Mutating a nanobody against a Halobacteriales transcriptional regulator

An acidic surface is an awkward thing to bind. Its carboxylates are well hydrated, and a binder that displaces their water must compensate with hydrogen bonds, opposite charge or close packing. The site on this target, a transcriptional regulator from Halobacteriales (possibly one domain of it), mixes many glutamates and aspartates with leucines and aromatic rings, mostly in helices and loops.

Target sequence: MAQDREHNESGQFVPEYSDEDVLGVFETVDGPVILSSDVVEELGCALETARQKLISLHEEGRLGRRKAGGRSLWWLVEDSGGDSE

Starting nanobody: QVQLQESGGGLEQAGDSLRLSCAASGLISNVIATGWFRQAPGKEREFVAYIYRKSGFTYYTNSVKGRFTISRDNAKNTVYLQMNSLKPEDTAVYYCARSLTPIGLEYEEQYDYWGQGTQVTVSS

A model of the two together, with the target as the first chain:
Amino acid sequence: MAQDREHNESGQFVPEYSDEDVLGVFETVDGPVILSSDVVEELGCALETARQKLISLHEEGRLGRRKAGGRSLWWLVEDSGGDSE
Amino acid sequence: QVQLQESGGGLEQAGDSLRLSCAASGLISNVIATGWFRQAPGKEREFVAYIYRKSGFTYYTNSVKGRFTISRDNAKNTVYLQMNSLKPEDTAVYYCARSLTPIGLEYEEQYDYWGQGTQVTVSS
């Protein structure tokens, strides 16, 4: 890891988020399902950015997707790394 | 008042295995993830791996992928780093850290609590 580091006006580090950072959103919501807006709120990113990251993870098989009421619902598909016990 | 304590470091030969543990004393509200970082002599501290407390999802830096495995035991409030196929390049002080935020966990600045480190030395 040898990336440039962004800081806000207060001198605090502002990380460059990745597709994998979306998975952290599941750590903060109640229940097993998130919305695209949950990603926006947690990452502080634009809605289109959130959608692109979610779609990318879905295409990789990391997330399931279902539309309900015109909104997409996303959930984790079980992963081999760091399995639950 | 939370203290993190790494253990399991030592001197190993290349190709050997070693398991590090990171135990927390005290209550940490809202812990999101635990990460391992390492610092070789004369180098900046670098990311090794992290694991989310709730989901158990893991992420590894490329140089350790396939050789190291991070795992957690939430009942014991402990995180482990299984280090297989050790190389001299893995020689470093290894630190565990815990984060209260869910993003950017490759960056040490995102971690709120740090252990004091455990030395791992791998000879050829």
């Amino acid at each position: 890891m040898a990336q440039d580091r962004e800081h806000n006006e207060s001198g605090q580090f502002v990380p460059e988020y990745s597709d994998e950072d979306v998975l952290g959103v599941f750590e903060t919501v109640d229940g097993p399902v998130i919305l695209s807006s949950d990603v926006v709120e947690e990452l502080g990113c634009a809605l289109e950015t959130a959608r692109q990251k979610l779609i990318s993870l879905h295409e990789e098989g990391r997330l399931g997707r279902r539309k309900a009421g015109g909104r997409s619902l996303w959930w984790l598909v079980e992963d081999s790394g760091g399995d639950s016990e | 008042q939370v203290q993190l304590q790494e253990s399991g470091g030592g001197l190993e030969q290349a190709g050997d295995s070693l398991r590090l543990s990171c135990a927390a004393s005290g209550l940490i509200s809202n812990v999101i993830a635990t990460g391992w970082f390492r610092q070789a002599p004369g180098k900046e501290r670098e990311f090794v791996a992290y694991i989310y407390r709730k989901s158990g999802f893991t992420y590894y830096t490329n140089s350790v992928k396939g050789r190291f495995t991070i795992s957690r035991d939430n009942a014991k409030n402990t995180v482990y780093l299984q280090m297989n196929s050790l190389k001299p390049e893995d020689t470093a002080v290894y630190y565990c850290a815990r984060s209260l935020t869910p993003i950017g966990l490759e960056y040490e600045e995102q971690y709120d609590y740090w252990g004091q480190g455990t030395q791992v030395t791998v000879s050829s």

All structures and binding effects described here are computed, and none has been measured. Residues are numbered sequentially along each chain, without an antibody numbering scheme. Every mutation is in the nanobody, and each variant is compared with the template, the best design so far, which at first is the starting sequence.

Variant 1. The mutations p.Tyr52Arg and p.Phe57Arg replace two CDR2 rings. Tyr52 lies against target Leu23, Gly24 and Glu27 and hydrogen-bonds to the Gly24 backbone, while Phe57 touches target Glu20, Leu23 and Arg62. The variant ranks lower. No reliable binding geometry emerges, which suggests that positive charge cannot simply replace ring packing, even on an acidic helix.

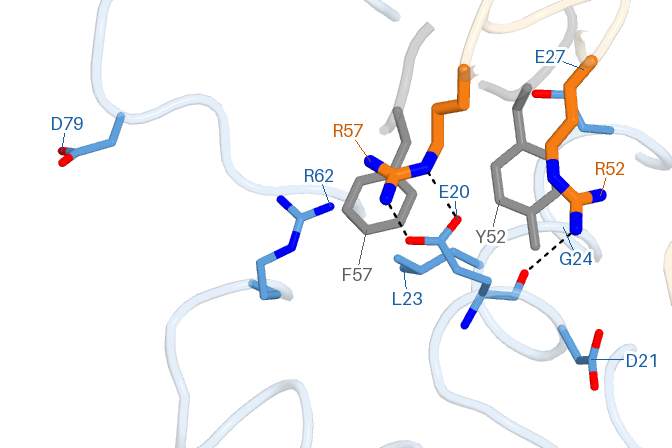
Mutations p.Tyr52Arg and p.Phe57Arg, with old side chains gray, new ones orange, and target residues, including Leu23, Gly24 and Arg62, blue. These views use one predicted model apiece and draw its polar contacts as dashes; the description keeps to bonds found in a majority of the models.

Variant 2. Here p.Arg53Lys in CDR2 accompanies p.Glu108Pro in CDR3. Arg53 only grazes target Glu27, and Glu108 has no lasting partner on the target. The pair is predicted to be neutral and is not kept. Lys53 and Pro108 are just as peripheral, which probably explains the tolerance.

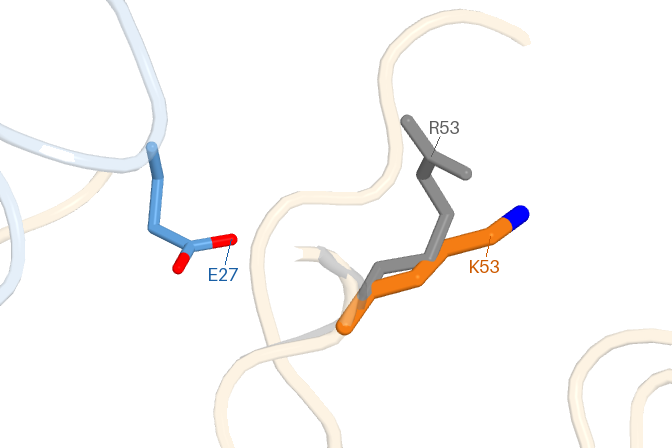
Mutation p.Arg53Lys with target Glu27.

Variant 3. In CDR2, p.Tyr52Ala removes the ring that covers target Leu23, Gly24 and Glu27, and p.Gly56Tyr adds one where glycine brushes target Gly82. Predicted affinity decreases. The docking is uncertain, but a tyrosine elsewhere in the loop apparently does not substitute for the one removed.

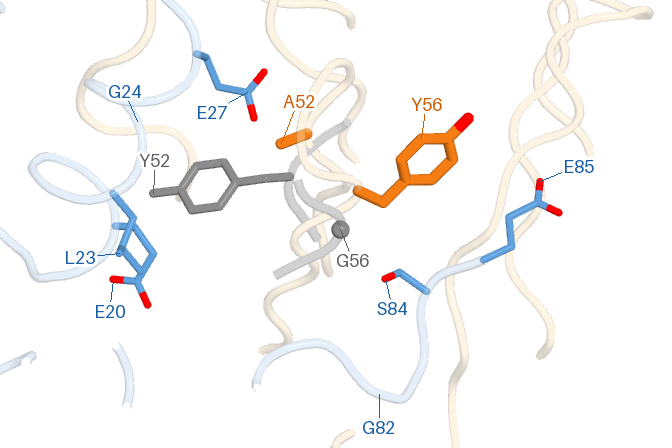
Mutations p.Tyr52Ala and p.Gly56Tyr with target Leu23, Gly24, Glu27 and Gly82.

Variant 4. This variant combines p.Ser55Arg in CDR2 with p.Ile103Ala in CDR3. Ser55 hydrogen-bonds to target Glu27 through both backbone and side chain, and Ile103 touches target Asp21 and Leu43. It ranks higher and becomes the template. Arg55 keeps the backbone bond, lies along target Phe26, Glu27 and Leu76, and bonds to the target Gly31 backbone, while Ala103 meets target Tyr17 and Asp21. The nanobody shifts: its Phe57 trades target Arg62 for Leu76, and its Lys54 loses a bond to the target Phe26 backbone. Arginine's reach and charge plausibly help, though the smaller alanine may contribute too.

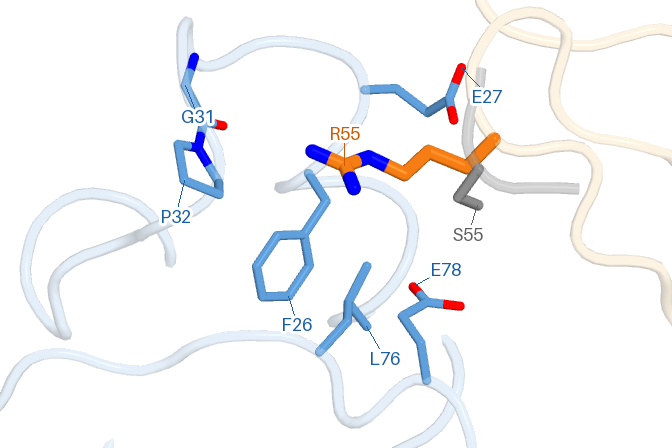
Mutation p.Ser55Arg with target Phe26, Glu27, Gly31 and Leu76.

Variant 5. Both p.Tyr52Trp and p.Ala103Lys enlarge a side chain, the first over target Gly24 and its neighbors, the second beside target Tyr17 and Asp21. The result is far inferior by the score. No dependable complex is modelled, so crowding at either position, or loss of the tyrosine's hydrogen bond, is only a possible cause.

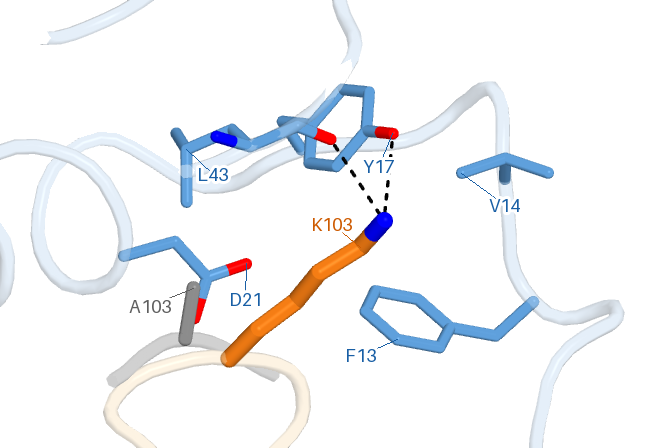
Mutation p.Ala103Lys with target Tyr17, Asp21 and Leu43.

Variant 6. The mutation p.Ile32Ala trims a CDR1 residue resting on target Glu27, and p.Arg55Ser reverts the arginine that reaches target Phe26, Glu27, Gly31 and Leu76. Predicted affinity decreases sharply, and the nanobody has no well-defined placement. Shortening both side chains probably strips too much packing from around target Glu27.

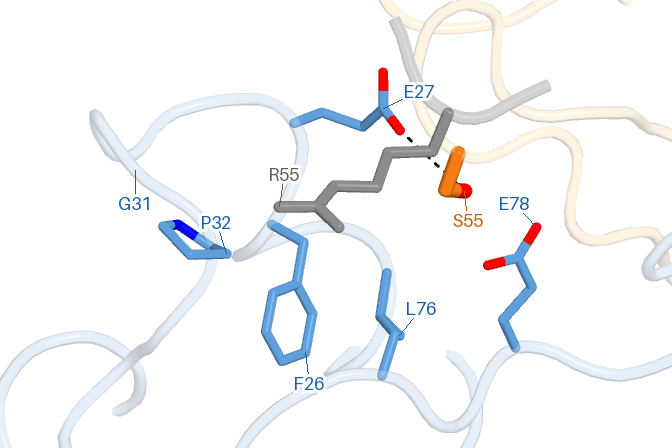
Mutation p.Arg55Ser with target Phe26, Glu27, Gly31 and Leu76.

Variant 7. With p.Ile32Phe and p.Phe57Val, CDR1 acquires a ring and CDR2 gives one up. Ile32 contacts target Glu27, and Phe57 contacts target Leu23 and Leu76. The exchange is predicted to be beneficial, and both mutations enter the template. Phe32 covers target Thr28 as well as Glu27, while Val57 still reaches both leucines. Broader CDR1 packing may explain the gain, although the two effects cannot be separated.

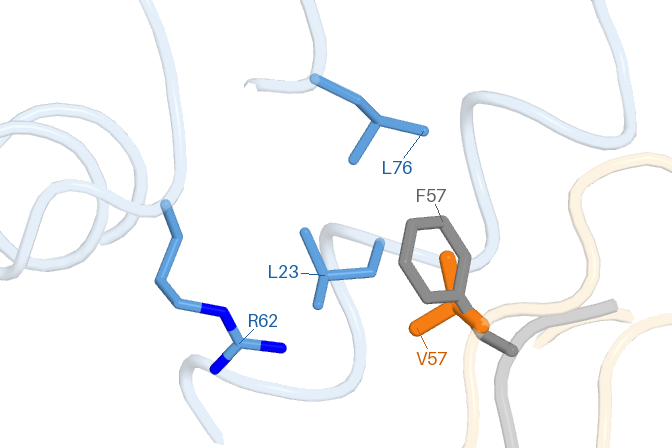
Mutation p.Phe57Val with target Leu23, Arg62 and Leu76.

Variant 8. CDR3 receives p.Ala103Arg and p.Tyr107Ile. Ala103 adjoins target Tyr17 and Asp21. Tyr107 rests on Arg5, Phe13 and Pro15 in the target's N-terminal loop and hydrogen-bonds to its Glu16 backbone. This variant ranks far lower and yields no trustworthy arrangement. Isoleucine has neither ring nor hydroxyl, and arginine may be too long for position 103.

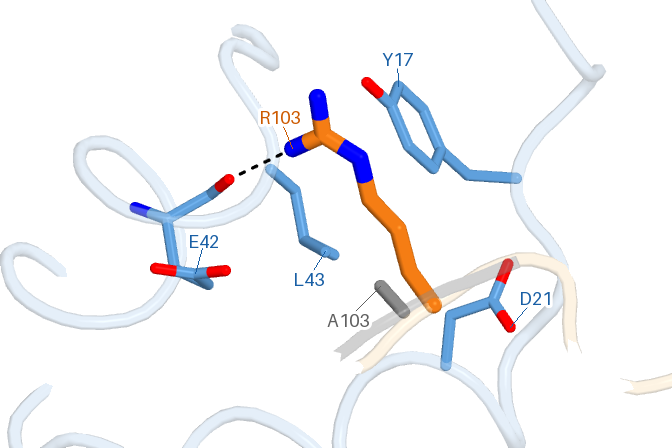
Mutation p.Ala103Arg with target Tyr17, Asp21, Glu42 and Leu43.

Variant 9. Two tyrosines come in through p.Arg55Tyr and p.Pro102Tyr. In this template Arg55 bonds to the backbones of target Phe26 and Gly31, while Pro102 in CDR3 touches target Gly24, Thr28 and Glu42. The variant is inferior by the score. Tyr55 still meets target Phe26 and Leu76 but makes neither of those bonds. Tyr102 keeps proline's partners and adds hydrogen bonds to target Glu42, and nanobody Arg72 now touches target Asp83. Losing arginine's bonds and charge, or proline's rigidity, may outweigh these additions.

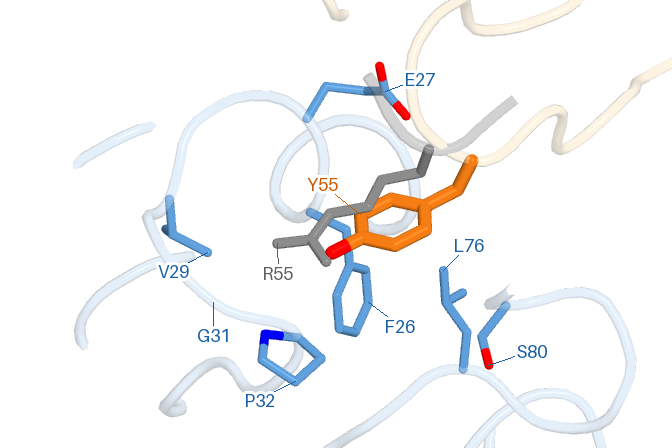
Mutation p.Arg55Tyr with target Phe26, Glu27, Gly31 and Leu76.

Variant 10. The pair p.Arg53Ala and p.Tyr107Asp alters a marginal contact with target Glu27 and the ring lying on target Arg5, Phe13 and Pro15. It is predicted to be strongly deleterious. The new contacts are uncertain, but aspartate seems a poor partner for phenylalanine and proline, and both mutations make the nanobody more negative against an acidic target.

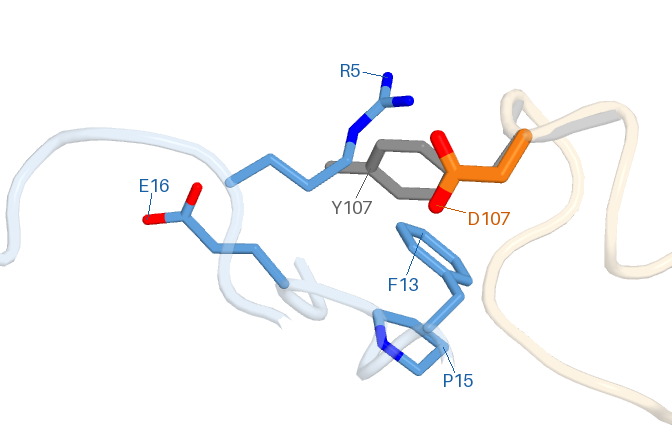
Mutation p.Tyr107Asp, overlaid on the template's pose, with target Arg5, Phe13, Pro15 and Glu16.

Variant 11. Adjacent CDR3 residues change in p.Gly104Ala and p.Leu105Arg. The Gly104 backbone hydrogen-bonds to target Asp21, which Leu105 scarcely reaches. Predicted affinity decreases steeply, with no settled binding mode. Glycine may permit a backbone turn or close approach that alanine hinders, though the arginine could also be responsible.

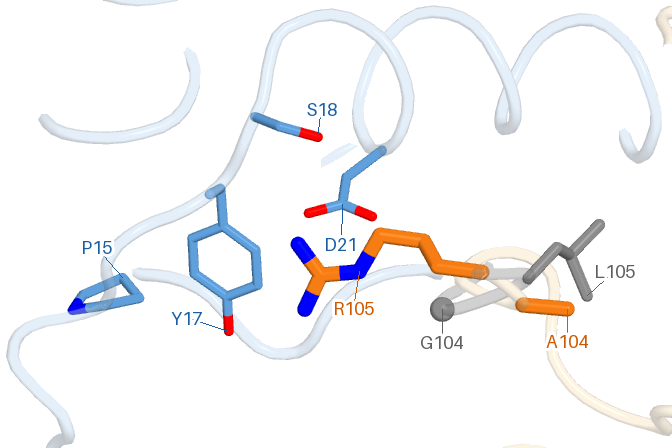
Mutations p.Gly104Ala and p.Leu105Arg with target Pro15, Tyr17, Ser18 and Asp21.

Variant 12. Next come p.Lys54Arg and p.Glu109Arg. Lys54 in CDR2 hydrogen-bonds to target Glu27 and the Val29 backbone, and Glu109 in CDR3 forms a salt bridge with target Arg5 and touches Phe13. The variant ranks far lower and cannot be placed with confidence. Repulsion from target Arg5 is a likely factor, since local charge can matter more than a target's net charge.

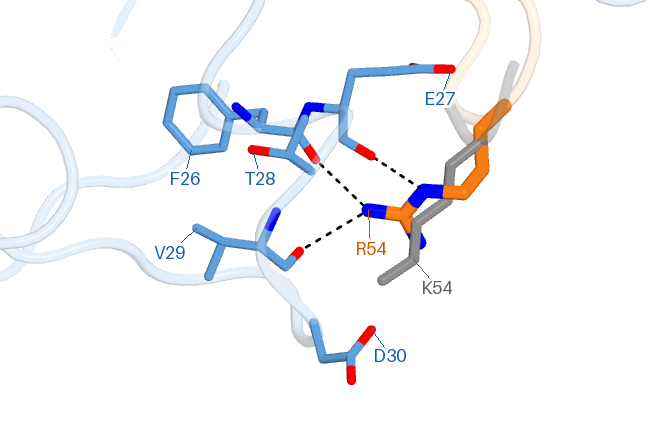
Mutation p.Lys54Arg with target Phe26, Glu27, Val29 and Asp30.

Variant 13. Through p.Tyr52Lys and p.Tyr107Lys, lysines replace the tyrosines bonded to the backbones of target Gly24 and Glu16. By the score, this design is greatly inferior. Its interface is unresolved, but flexible, charged chains presumably cannot reproduce the packing of two flat rings.

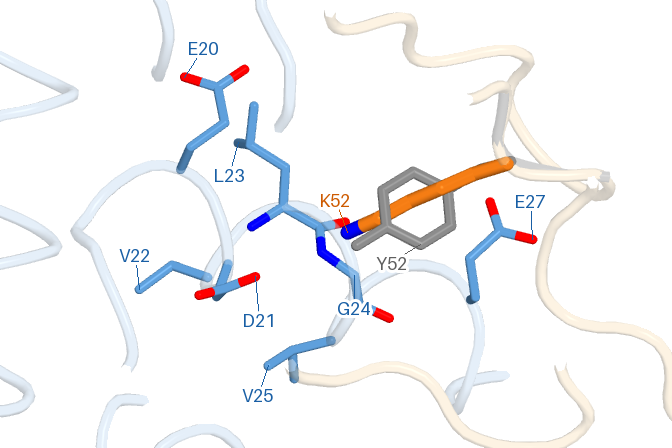
Mutation p.Tyr52Lys, overlaid on the template's pose, with target Leu23, Gly24 and Glu27.

Variant 14. The mutations p.Tyr52Arg and p.Gly104Ala change residues that hydrogen-bond to one target helix, at Gly24 and Asp21 respectively. Together they are predicted to be highly deleterious, and no convincing complex results. Each has already appeared in a lower-ranking pair, consistent with this helix requiring a close fit.

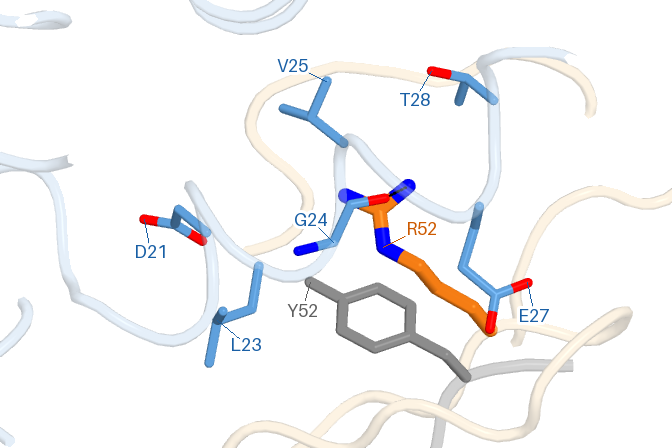
Mutation p.Tyr52Arg with target Asp21, Leu23, Gly24 and Glu27.

Variant 15. Here p.Phe32Tyr adds a hydroxyl to the ring on target Glu27 and Thr28, while p.Tyr107Asn puts an amide in place of the ring on target Arg5, Phe13 and Pro15. Predicted affinity decreases greatly. Tyr32 keeps the same partners, but Asn107 makes no sustained contact. The nanobody shifts, its Glu109 loses the salt bridge to target Arg5, and its Glu109 and Gln110 both leave target Phe13. Nanobody Thr58 gains a bond to target Arg62, while nanobody Glu106 approaches the like-charged target Glu20. This suggests that Tyr107 also holds the target loop in place for neighboring residues.

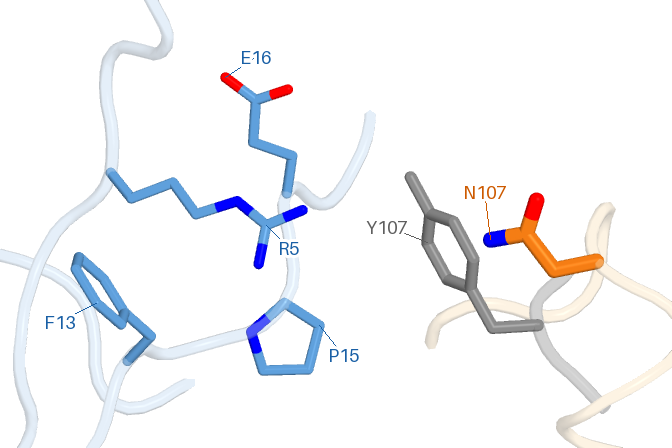
Mutation p.Tyr107Asn with target Arg5, Phe13, Pro15 and Glu16.

Variant 16. The reversion p.Arg55Ser is paired with p.Tyr107Leu. Arg55 spans target Phe26, Glu27, Gly31 and Leu76, and Tyr107 engages the target's N-terminal loop. The variant ranks lower. Ser55 bonds only to target Glu27, although nanobody Lys54 takes over the bonds to the target Phe26 and Gly31 backbones, perhaps limiting the damage. Leu107 merely skims target Gln3, and nanobody Glu109 and Gln110 lose the same contacts as in variant 15. Hydrophobicity alone seems insufficient at position 107.

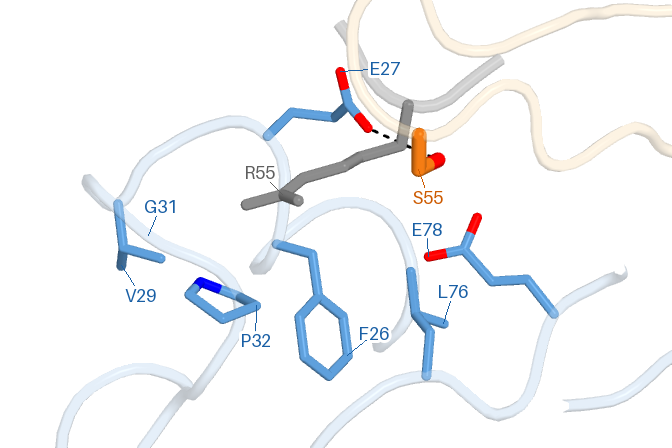
Mutation p.Arg55Ser with target Phe26, Glu27, Val29, Gly31 and Leu76.

Variant 17. In p.Tyr52Lys and p.Tyr107Met, unbranched chains replace the rings over target Gly24 and target Phe13. The combination is far inferior by the score. With no credible pose, contacts cannot explain the result, although it resembles the loss of both tyrosines in variant 13.

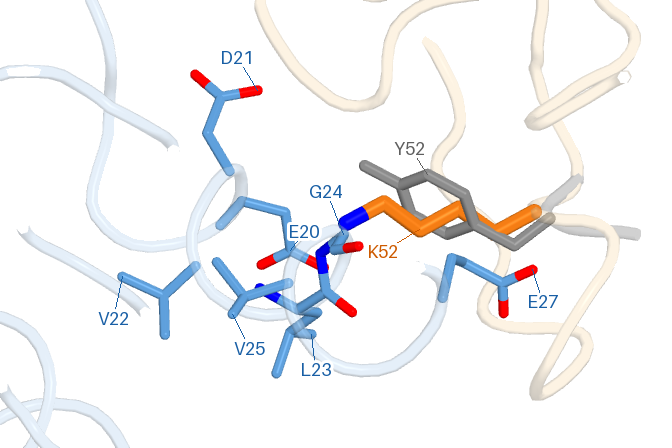
Mutation p.Tyr52Lys, superimposed on the template's pose, with target Glu20, Leu23, Gly24 and Glu27.

Variant 18. The mutation p.Val57Gln makes the residue touching target Leu23 and Leu76 polar, and p.Tyr107Met replaces the ring on target Arg5, Phe13 and Pro15. Predicted affinity decreases sharply, and the binding geometry is unclear. Glutamine may suit the leucines poorly, and methionine lacks tyrosine's flat face and hydroxyl.

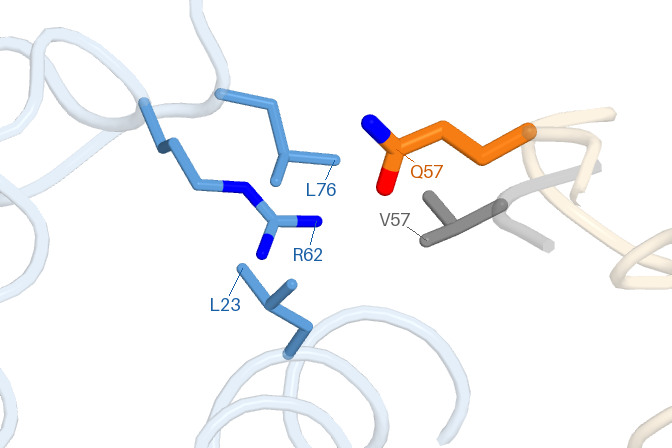
Mutation p.Val57Gln with target Leu23, Arg62 and Leu76.

The best design overall is variant 7, which carries p.Ile32Phe, p.Ser55Arg, p.Phe57Val and p.Ile103Ala. It ranks far higher than the starting nanobody, and its interface is predicted with moderate confidence.

Final sequence: QVQLQESGGGLEQAGDSLRLSCAASGLISNVFATGWFRQAPGKEREFVAYIYRKRGVTYYTNSVKGRFTISRDNAKNTVYLQMNSLKPEDTAVYYCARSLTPAGLEYEEQYDYWGQGTQVTVSS

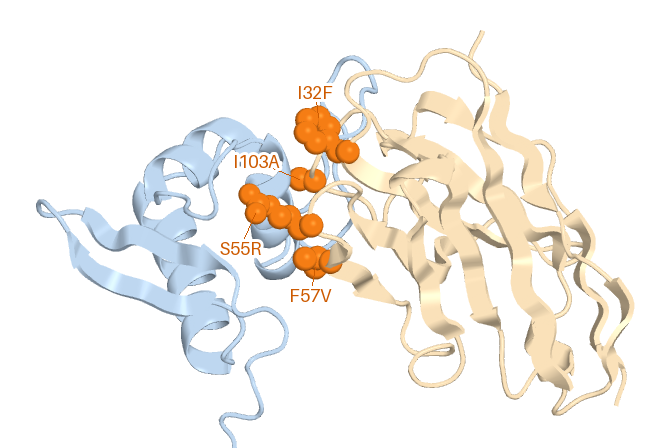
The final complex, with the target pale blue, the nanobody pale orange, and side chains that differ from the start as orange spheres.

The predictions favor a binder that combines close packing with hydrogen bonds to this target's backbone, though every mutation comes paired with another, so individual roles are inferred. The most consistent preference is for two nanobody tyrosines: Tyr52 on the target helix around Gly24, and Tyr107 on target Arg5, Phe13 and Pro15. Every variant that replaces either ranks lower.

Around target Glu27, the favored nanobody residues are phenylalanine at 32, lysine at 54 and a long, hydrogen-bonding arginine at 55, with a compact nonpolar valine at 57 for target Leu23 and Leu76. In CDR3, the predictions favor the small residues Pro102, Ala103 and Gly104, along with an acidic Glu109 facing target Arg5. Nanobody positions 53 and 108 appear to tolerate some change.

The predictions argue against long basic residues at 103, added bulk at 104 and charge reversal at 109. Above all, they discourage trading either tyrosine for positive charge simply because the target is acidic. Added charge seems to help where the side chain also fits the surface and finds hydrogen-bond partners.